Changing a nanobody against a LexA family protein

The target is a LexA family protein from Bacillaceae, possibly a single domain of it. The site is mostly a surface of strands and their adjoining loops, where hydrophobic and charged side chains lie close together.

Target sequence: MGYEIVGPETVSGREVFGLLVKEDSMVGDGIYNGDTVIVVKQREISSSDIAVVAINEDEATLKRVKCEGEICMLMPSNPSLQPSLVPIKDVFIIGKVIQSRRYFE

Starting nanobody: EVQLVESGGGLVQPGGSLRLSCAASGRGFGRYDVGWFRQAPGKGRELVASIIALIGPKYYPDSVEGRFTISRDNAKRMVYLQMNSLRAEDTAVYYCAAELNTPRGEPYEYWGQGTQVTVSS

Here is the predicted structure of the unmutated complex.
């Protein structure tokens, strides 16, 4: 669930990598199971960014994230899924999605 | 918090190989991203390899791609940097550094004391 690492990629000298998507949390933004997302390693995330996040030792997932005070809201883009509220101390922000790719071969 | 100690530096001829080790102590090592940085005299610190906790992707800048390999062994609390085809310009003090990817954490907050690598004829 979540993702599978698909090898490194460099964009403008930033730490970047690709993840094979194995989830449906962002289908409303056109990111589907089987797509590859290109992720920049960074913690600075705006509420409009799609982030790669993890809660405690759980598998990473794609969400929009908004943190206020001691709580973060993790927001999927899928009509079948609901936002979740998570203590900020339990949230790990791995990076920001900057590109999605879909291959039909 | 985590404490880091590098080892494995030394003098090596051009074209040679060297393996650096970073021993970690402290709680939660497996949750830390780890990077290797180097600093040549008169220059700033340069990231030469990193490995992300939990998901595991690795990053290398173009200057070392294909020559350097980072790896980690969470059971032994070790991170390694294998350096092959070394060149004079790889001469530097090498540091391992670690960070937690929390929303309030600082990038690469924890650093070792460094180990010298000298590539010379």
């Amino acid at each position: 669930m979540g993702y599978e690492i698909v090898g490194p990629e460099t964009v403008s000298g930033r730490e970047v990598f690709g993840l094979l998507v194995k989830e449906d949390s962002m289908v409303g933004d056109g990111i589907y199971n089987g797509d590859t997302v290109i992720v920049v390693k960074q913690r600075e995330i705006s509420s409009s960014d799609i982030a790669v996040v993890a809660i405690n030792e759980d598998e990473a997932t794609l969400k929009r994230v908004k943190c206020e005070g001691e709580i973060c809201m993790l927001m999927p883009s899928n009509p079948s899924l609901q936002p979740s509220l998570v203590p900020i101390k339990d949230v790990f922000i791995i990076g920001k999605v900057i590109q999605s790719r879909r291959y039909f071969e | 918090e985590v404490q880091l100690v590098e080892s494995g530096g030394g003098l090596v001829q051009p074209g040679g190989s060297l393996r650096l080790s970073c021993a970690a102590s402290g709680r939660g090592f497996g949750r830390y991203d780890v990077g290797w940085f180097r600093q040549a005299p008169g220059k700033g610190r340069e990231l030469v390899a990193s490995i992300i906790a939990l998901i595991g992707p690795k990053y290398y800048p173009d200057s070392v791609e294909g020559r350097f390999t980072i790896s980690r062994d969470n059971a032994k609390r070790m991170v390694y940097l294998q350096m092959n085809s070394l060149r004079a310009e790889d001469t530097a003090v090498y540091y391992c550094a670690a960070e937690l990817n929390t929303p309030r954490g600082e990038p690469y907050e924890y650093w070792g004391q460094g180990t010298q690598v000298t590539v010379s004829s």

Residues are numbered sequentially along each chain, not by an antibody scheme. At the start, the nanobody's CDR1 met the target's acidic loop at E57, CDR2 lay against target F17 and I94, and CDR3 reached target K41, R43 and the strand from V91 to I93. All structures and binding outcomes here were computed, and none was measured. Each round changed the best design so far, called the parent.

Round 1. E99D, in CDR3, was predicted to be beneficial. Binder E99 had formed salt bridges with target K41 and R43, and aspartate, one carbon shorter, kept only the one to R43. Elsewhere, binder R31 gained contact with target A54 and E57, while binder S50 lost its hydrogen bond to target E15. The shorter acid may have let the loops settle differently, though the contacts give no clear reason for the gain. This design became the parent.

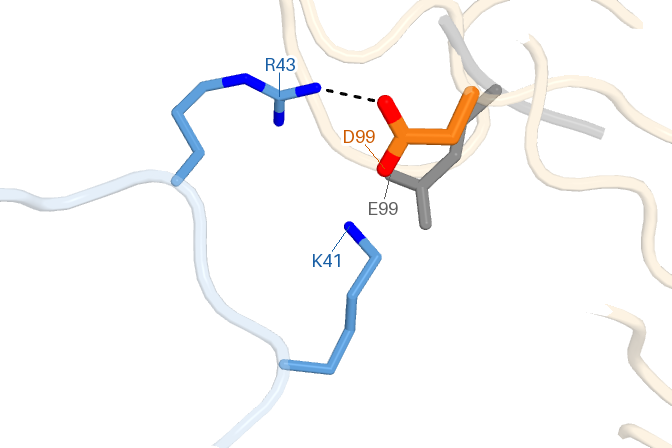
E99D beside target K41 and R43, with the old side chain in gray, the new one in orange and target residues in blue. Only one of the repeated predictions is pictured each time, with dashes for its possible hydrogen bonds; the discussion ignores those that don't recur across predictions.

Round 2. With I55W, in CDR2, computed binding went up. The isoleucine had rested against target F17, whereas tryptophan reached L19, V52 and A60 as well. Its broad ring probably covered a hydrophobic patch that the smaller side chain had left partly exposed. W55 joined D99 in the parent.

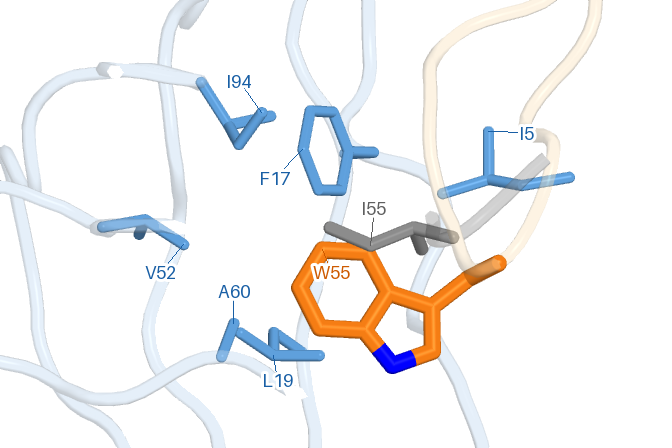
I55W among target I5, F17, L19, V52, A60 and I94.

Round 3. Y59V, in CDR2, made the nanobody much less likely to bind, by the model. The tyrosine had lain against target E15 and hydrogen-bonded to the backbone of target V16. Valine, short and without a hydroxyl, only grazed E15, and binder W55 also lost contact with target F17. This strand seems to call for a side chain with both reach and a polar tip. The parent kept Y59.

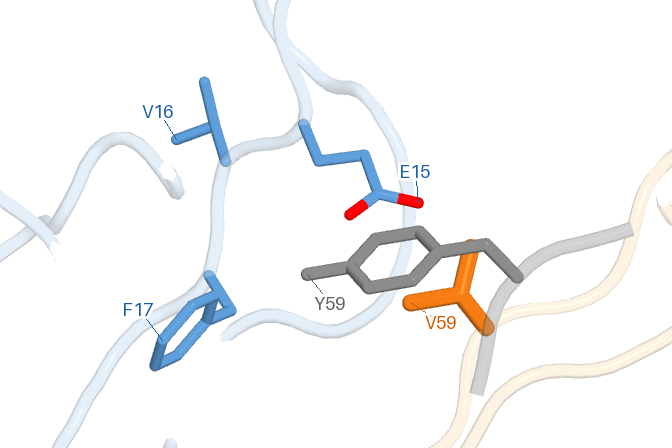
Y59V with target E15, V16 and F17.

Round 4. N101Y + G105S, both in CDR3, sent computed binding sharply down. Tyrosine kept the asparagine's backbone hydrogen bond with target I93 and spread across K41, Q42 and R43, but gave up the hydrogen bond to K41 and the contact with I94. Serine hydrogen-bonded to target R43, as the glycine backbone had. Binder W55 meanwhile lost target V52 and A60, so added bulk in CDR3 may have shifted the fit of CDR2. The two effects could not be separated, and neither change was kept.

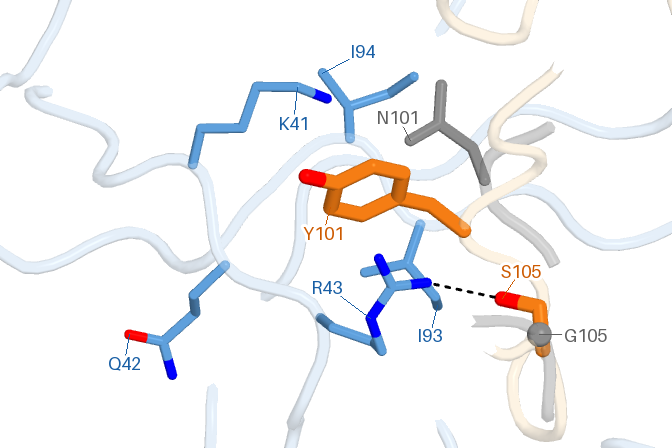
N101Y + G105S with target K41, Q42, R43, I93 and I94.

Round 5. G28Y + F29S, in CDR1, was predicted to be neutral. The backbone hydrogen bond from binder G28 to target E57 disappeared, and tyrosine found no lasting partner. Position 29 only brushed E57, whether as phenylalanine or serine. Binder R31 made new contacts with target N56 and E57, which may have offset the loss. The parent stood.

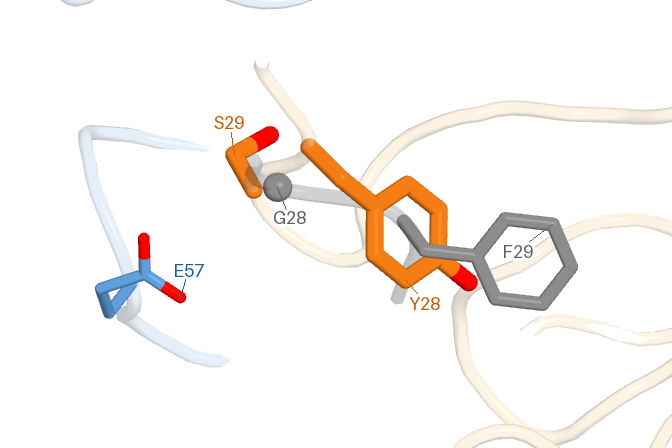
G28Y + F29S near target E57, with the old binder laid onto the new pose.

Round 6. G28A on its own left computed binding essentially unchanged. Like tyrosine, alanine lost the backbone hydrogen bond to target E57 and made no stable contact in its place. With both a small and a large replacement tolerated, that bond appeared dispensable. The change was not carried forward.

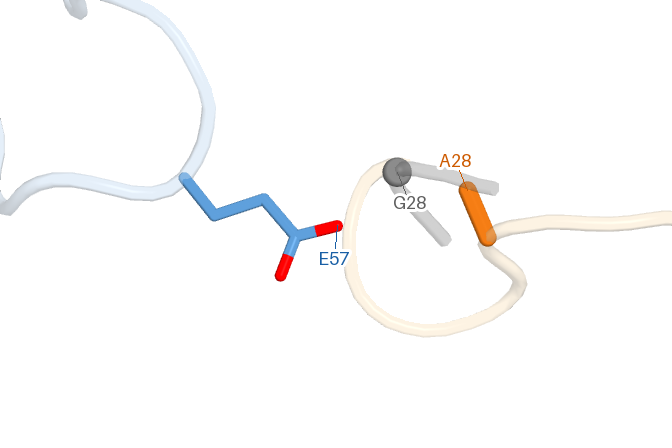
G28A near target E57.

Round 7. T102P, in CDR3, was predicted to be strongly deleterious. The threonine had hydrogen-bonded through its backbone to target R43 and sat against target F92. With proline, the model could not place the nanobody reliably, so there were no new contacts to compare. Proline lacks a backbone NH and restricts the chain's angles, either of which could have disrupted this part of the loop. T102 stayed.

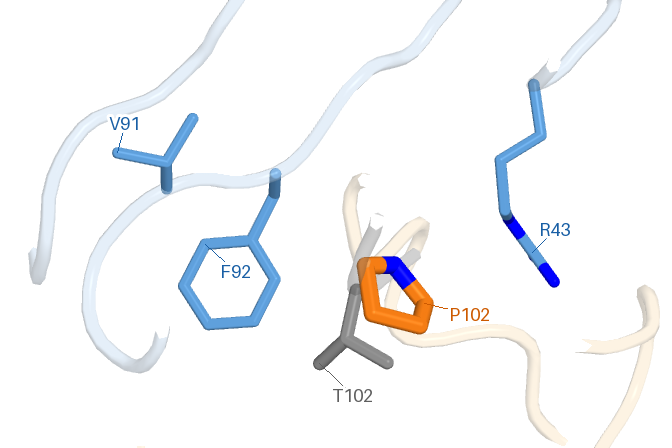
T102P with target R43, V91 and F92.

Round 8. Computed binding fell steeply with G105Q, in CDR3. The glycine backbone had hydrogen-bonded to target R43, and the glutamine design yielded no trustworthy binding arrangement. Glycine fits tight spaces and adopts backbone angles that other residues resist, so the loop may have needed one of those properties here. The parent retained G105.

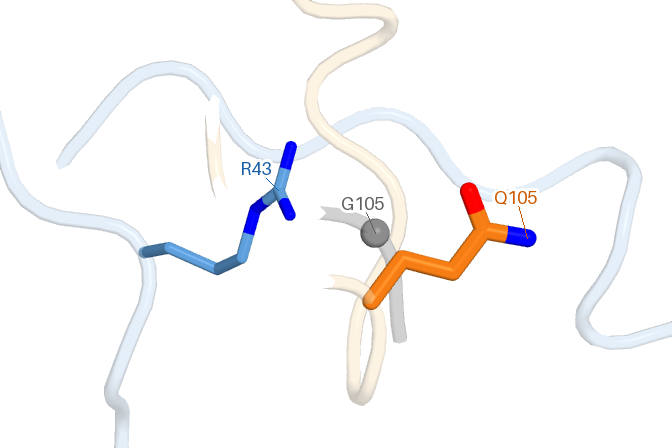
G105Q beside target R43.

Round 9. After G30I, in CDR1, the model rated the nanobody less likely to bind. The glycine's backbone hydrogen bond to target E57 was lost, and isoleucine made no consistent contact. Binder R31 gained hydrogen bonds to the backbone of target N56 and D58, evidently without making up the difference. A branched hydrocarbon probably had little to offer this acidic loop, and it was dropped.

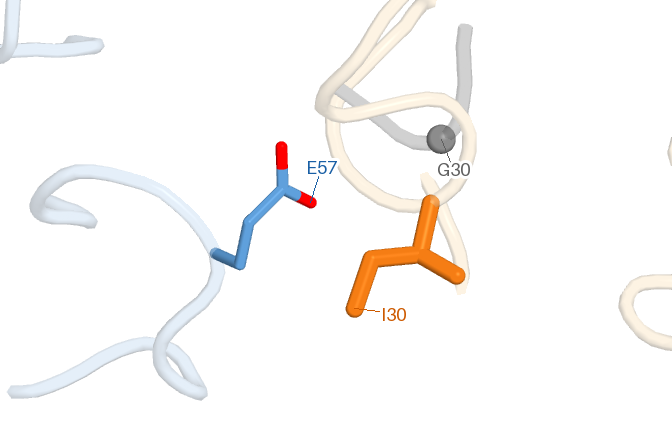
G30I near target E57.

Round 10. A53V, in CDR2, was predicted to be deleterious. Alanine had only just reached target I94, and valine made fuller contact with it. However, binder R31 lost its packing against target N56, and binder L54 lost target D58. The extra methyl groups may have nudged those neighbours aside, showing how a new hydrophobic contact can carry a cost nearby. The parent kept A53.

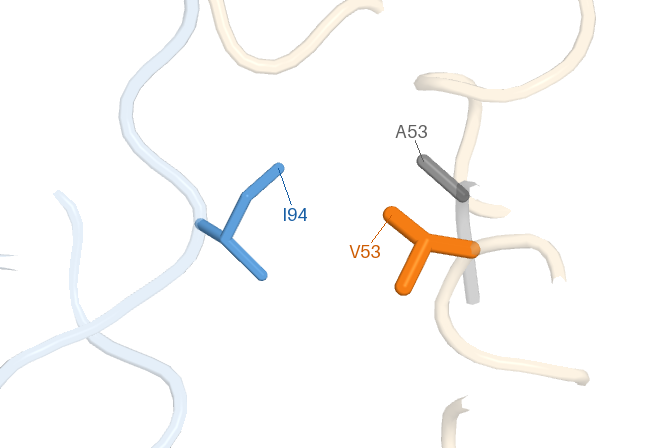
A53V beside target I94.

Round 11. With G30S in CDR1 and D99E in CDR3, computed binding dropped a long way. Serine lost the glycine's backbone hydrogen bond to target E57 and gained no dependable contact. Glutamate again bridged both target K41 and R43, while binder R31 lost contact with target A54 and N56. The result agreed with the preference for aspartate in round 1, although serine may have shared responsibility. Both changes were discarded.

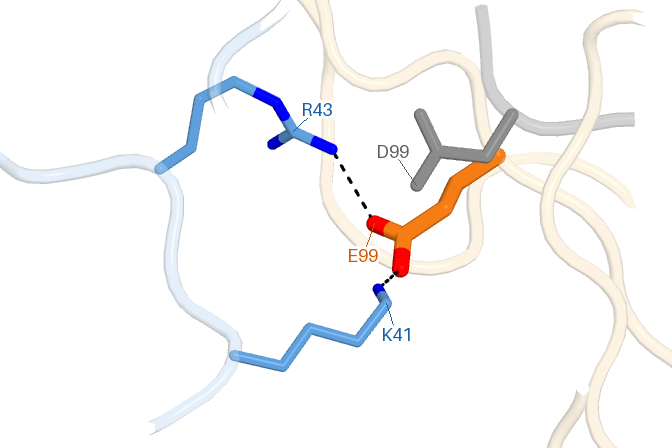
D99E with target K41 and R43.

Round 12. L54R + G105A, in CDR2 and CDR3, lowered computed binding. The leucine had lain against target E57, D58 and A60. Arginine instead touched target A54 and hydrogen-bonded to the backbone of D58, forming no salt bridge despite the acids nearby. Alanine lost the glycine's hydrogen bond to target R43. Every replacement of binder G105 had now accompanied a decline, so the arginine's own effect remained uncertain. The parent was unchanged.

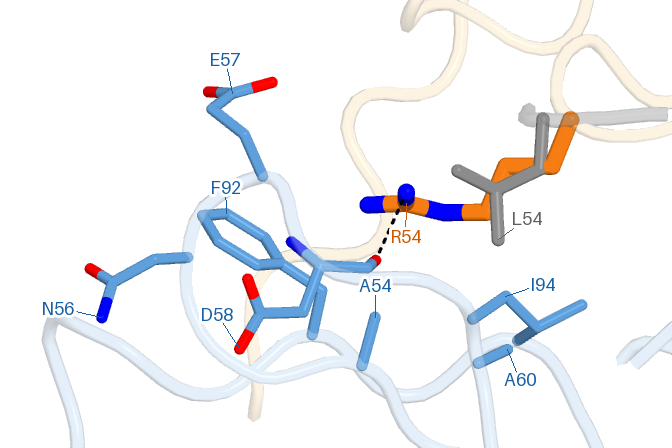
L54R among target A54, N56, E57, D58, A60, F92 and I94.

Round 13. G30R + L54F, in CDR1 and CDR2, made binding more likely, by the model. Arginine traded the glycine's backbone hydrogen bond to target E57 for a salt bridge with target E59, something neither isoleucine nor serine could offer. Phenylalanine gave up the leucine's contacts with target E57 and D58 and settled against target A54, A60 and I94. Binder R31 also gained a salt bridge with E57. Charge now met charge and a ring met hydrophobic surface, which plausibly explained the gain, though neither change was tested alone. Both entered the parent.

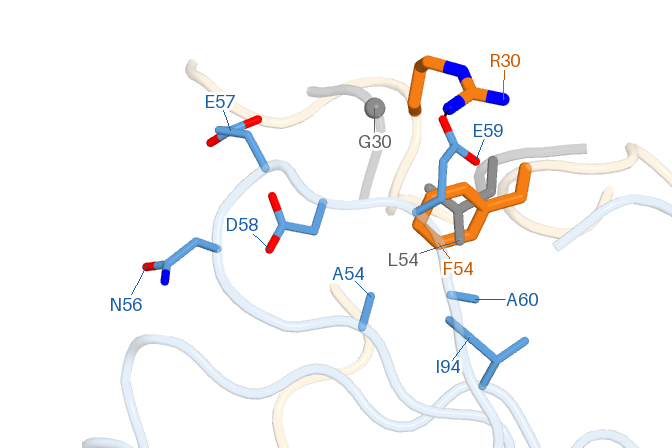
G30R + L54F with target A54, N56, E57, D58, E59, A60 and I94.

Round 14. P57A, in CDR2, caused a large fall in computed binding. The proline had nestled against target P8 and F17. Alanine kept F17 but exchanged P8 for Y3, and binder Y59 lost contact with target E9. Proline's rigid ring may have both fitted this surface and held the neighbouring residues in position. It stayed in the parent.

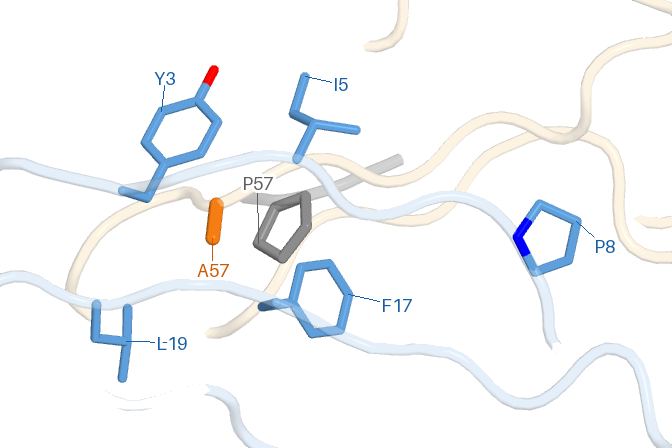
P57A with target Y3, I5, P8, F17 and L19.

Round 15. L100A, in CDR3, made no real difference to computed binding. Leucine and alanine both had only marginal contact with target F92, and nothing else at the interface changed. The leucine side chain apparently contributed little, but removing it brought no advantage, so the parent stood.

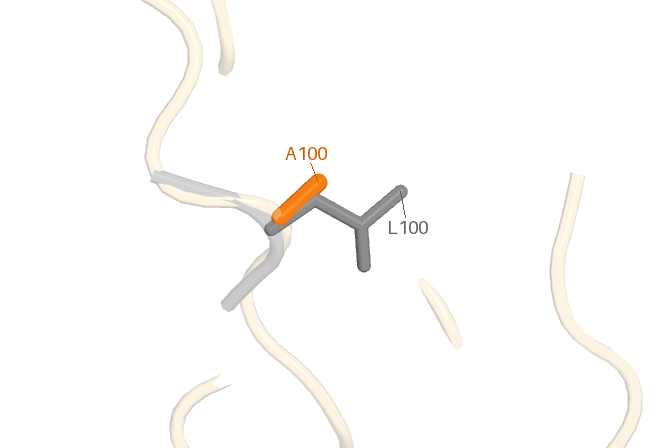
L100A, with no target residue close enough to be drawn.

Round 16. For S50P + P57Y, both in CDR2, the prediction was strongly deleterious. Proline at position 50 removed the serine's hydrogen bond to target E15. Tyrosine at 57 kept target F17, exchanged P8 for I5 and hydrogen-bonded to the backbone of target V16, while binder Y59 lost its own bond to V16 and its contact with target E9. The new tyrosine may have displaced the old one, or the new proline may have distorted the strand. Neither change was kept.

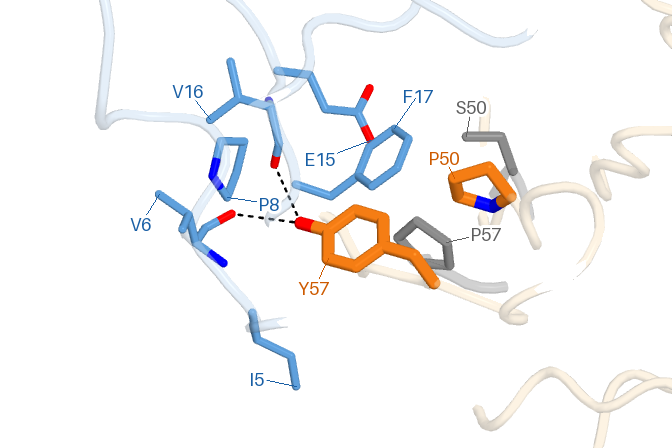
S50P + P57Y with target I5, V6, P8, E15, V16 and F17.

The best design overall came from round 13 and carried G30R + L54F + I55W + E99D. Its computed binding was far above that of the start, and its interface was predicted with confidence.

Final nanobody: EVQLVESGGGLVQPGGSLRLSCAASGRGFRRYDVGWFRQAPGKGRELVASIIAFWGPKYYPDSVEGRFTISRDNAKRMVYLQMNSLRAEDTAVYYCAADLNTPRGEPYEYWGQGTQVTVSS

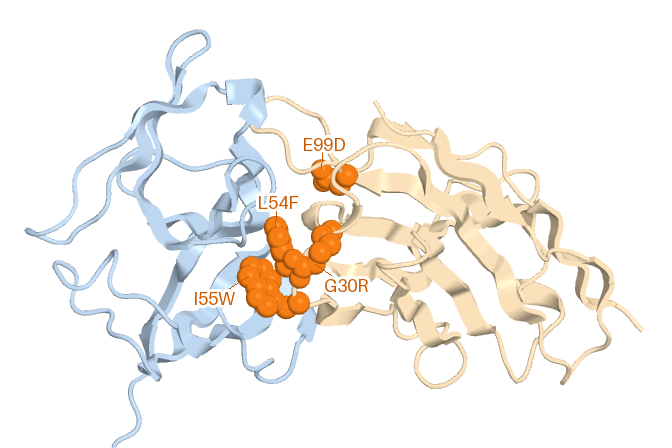
The whole final complex, with the target in pale blue, the binder in pale orange and side chains that differ from the start as orange spheres.

The predictions favor a binder that covers this target's hydrophobic surface with rings. Tryptophan at binder position 55 spanned target Y3, F17, L19, V52 and A60, and phenylalanine at 54 met target A54, A60 and I94. Beside them, binder P57 against target P8 and F17, and binder Y59 along target E15 and V16, appear worth preserving.

Around that surface, the model favors complementary charge: binder R30 and R31 facing target E59 and E57, and the short acid D99 facing target R43. The support for R30 and F54 applies to the pair. CDR3 appears to need its backbone hydrogen bonds, from N101 to target I93 and from T102 and G105 to target R43, which argues for leaving those residues alone.

Binder positions 28, 29 and 100 tolerated the replacements tried. The predictions advise against proline at 102, replacing glycine at 105, valine at 53, isoleucine at 30, and smaller side chains at 57 or 59.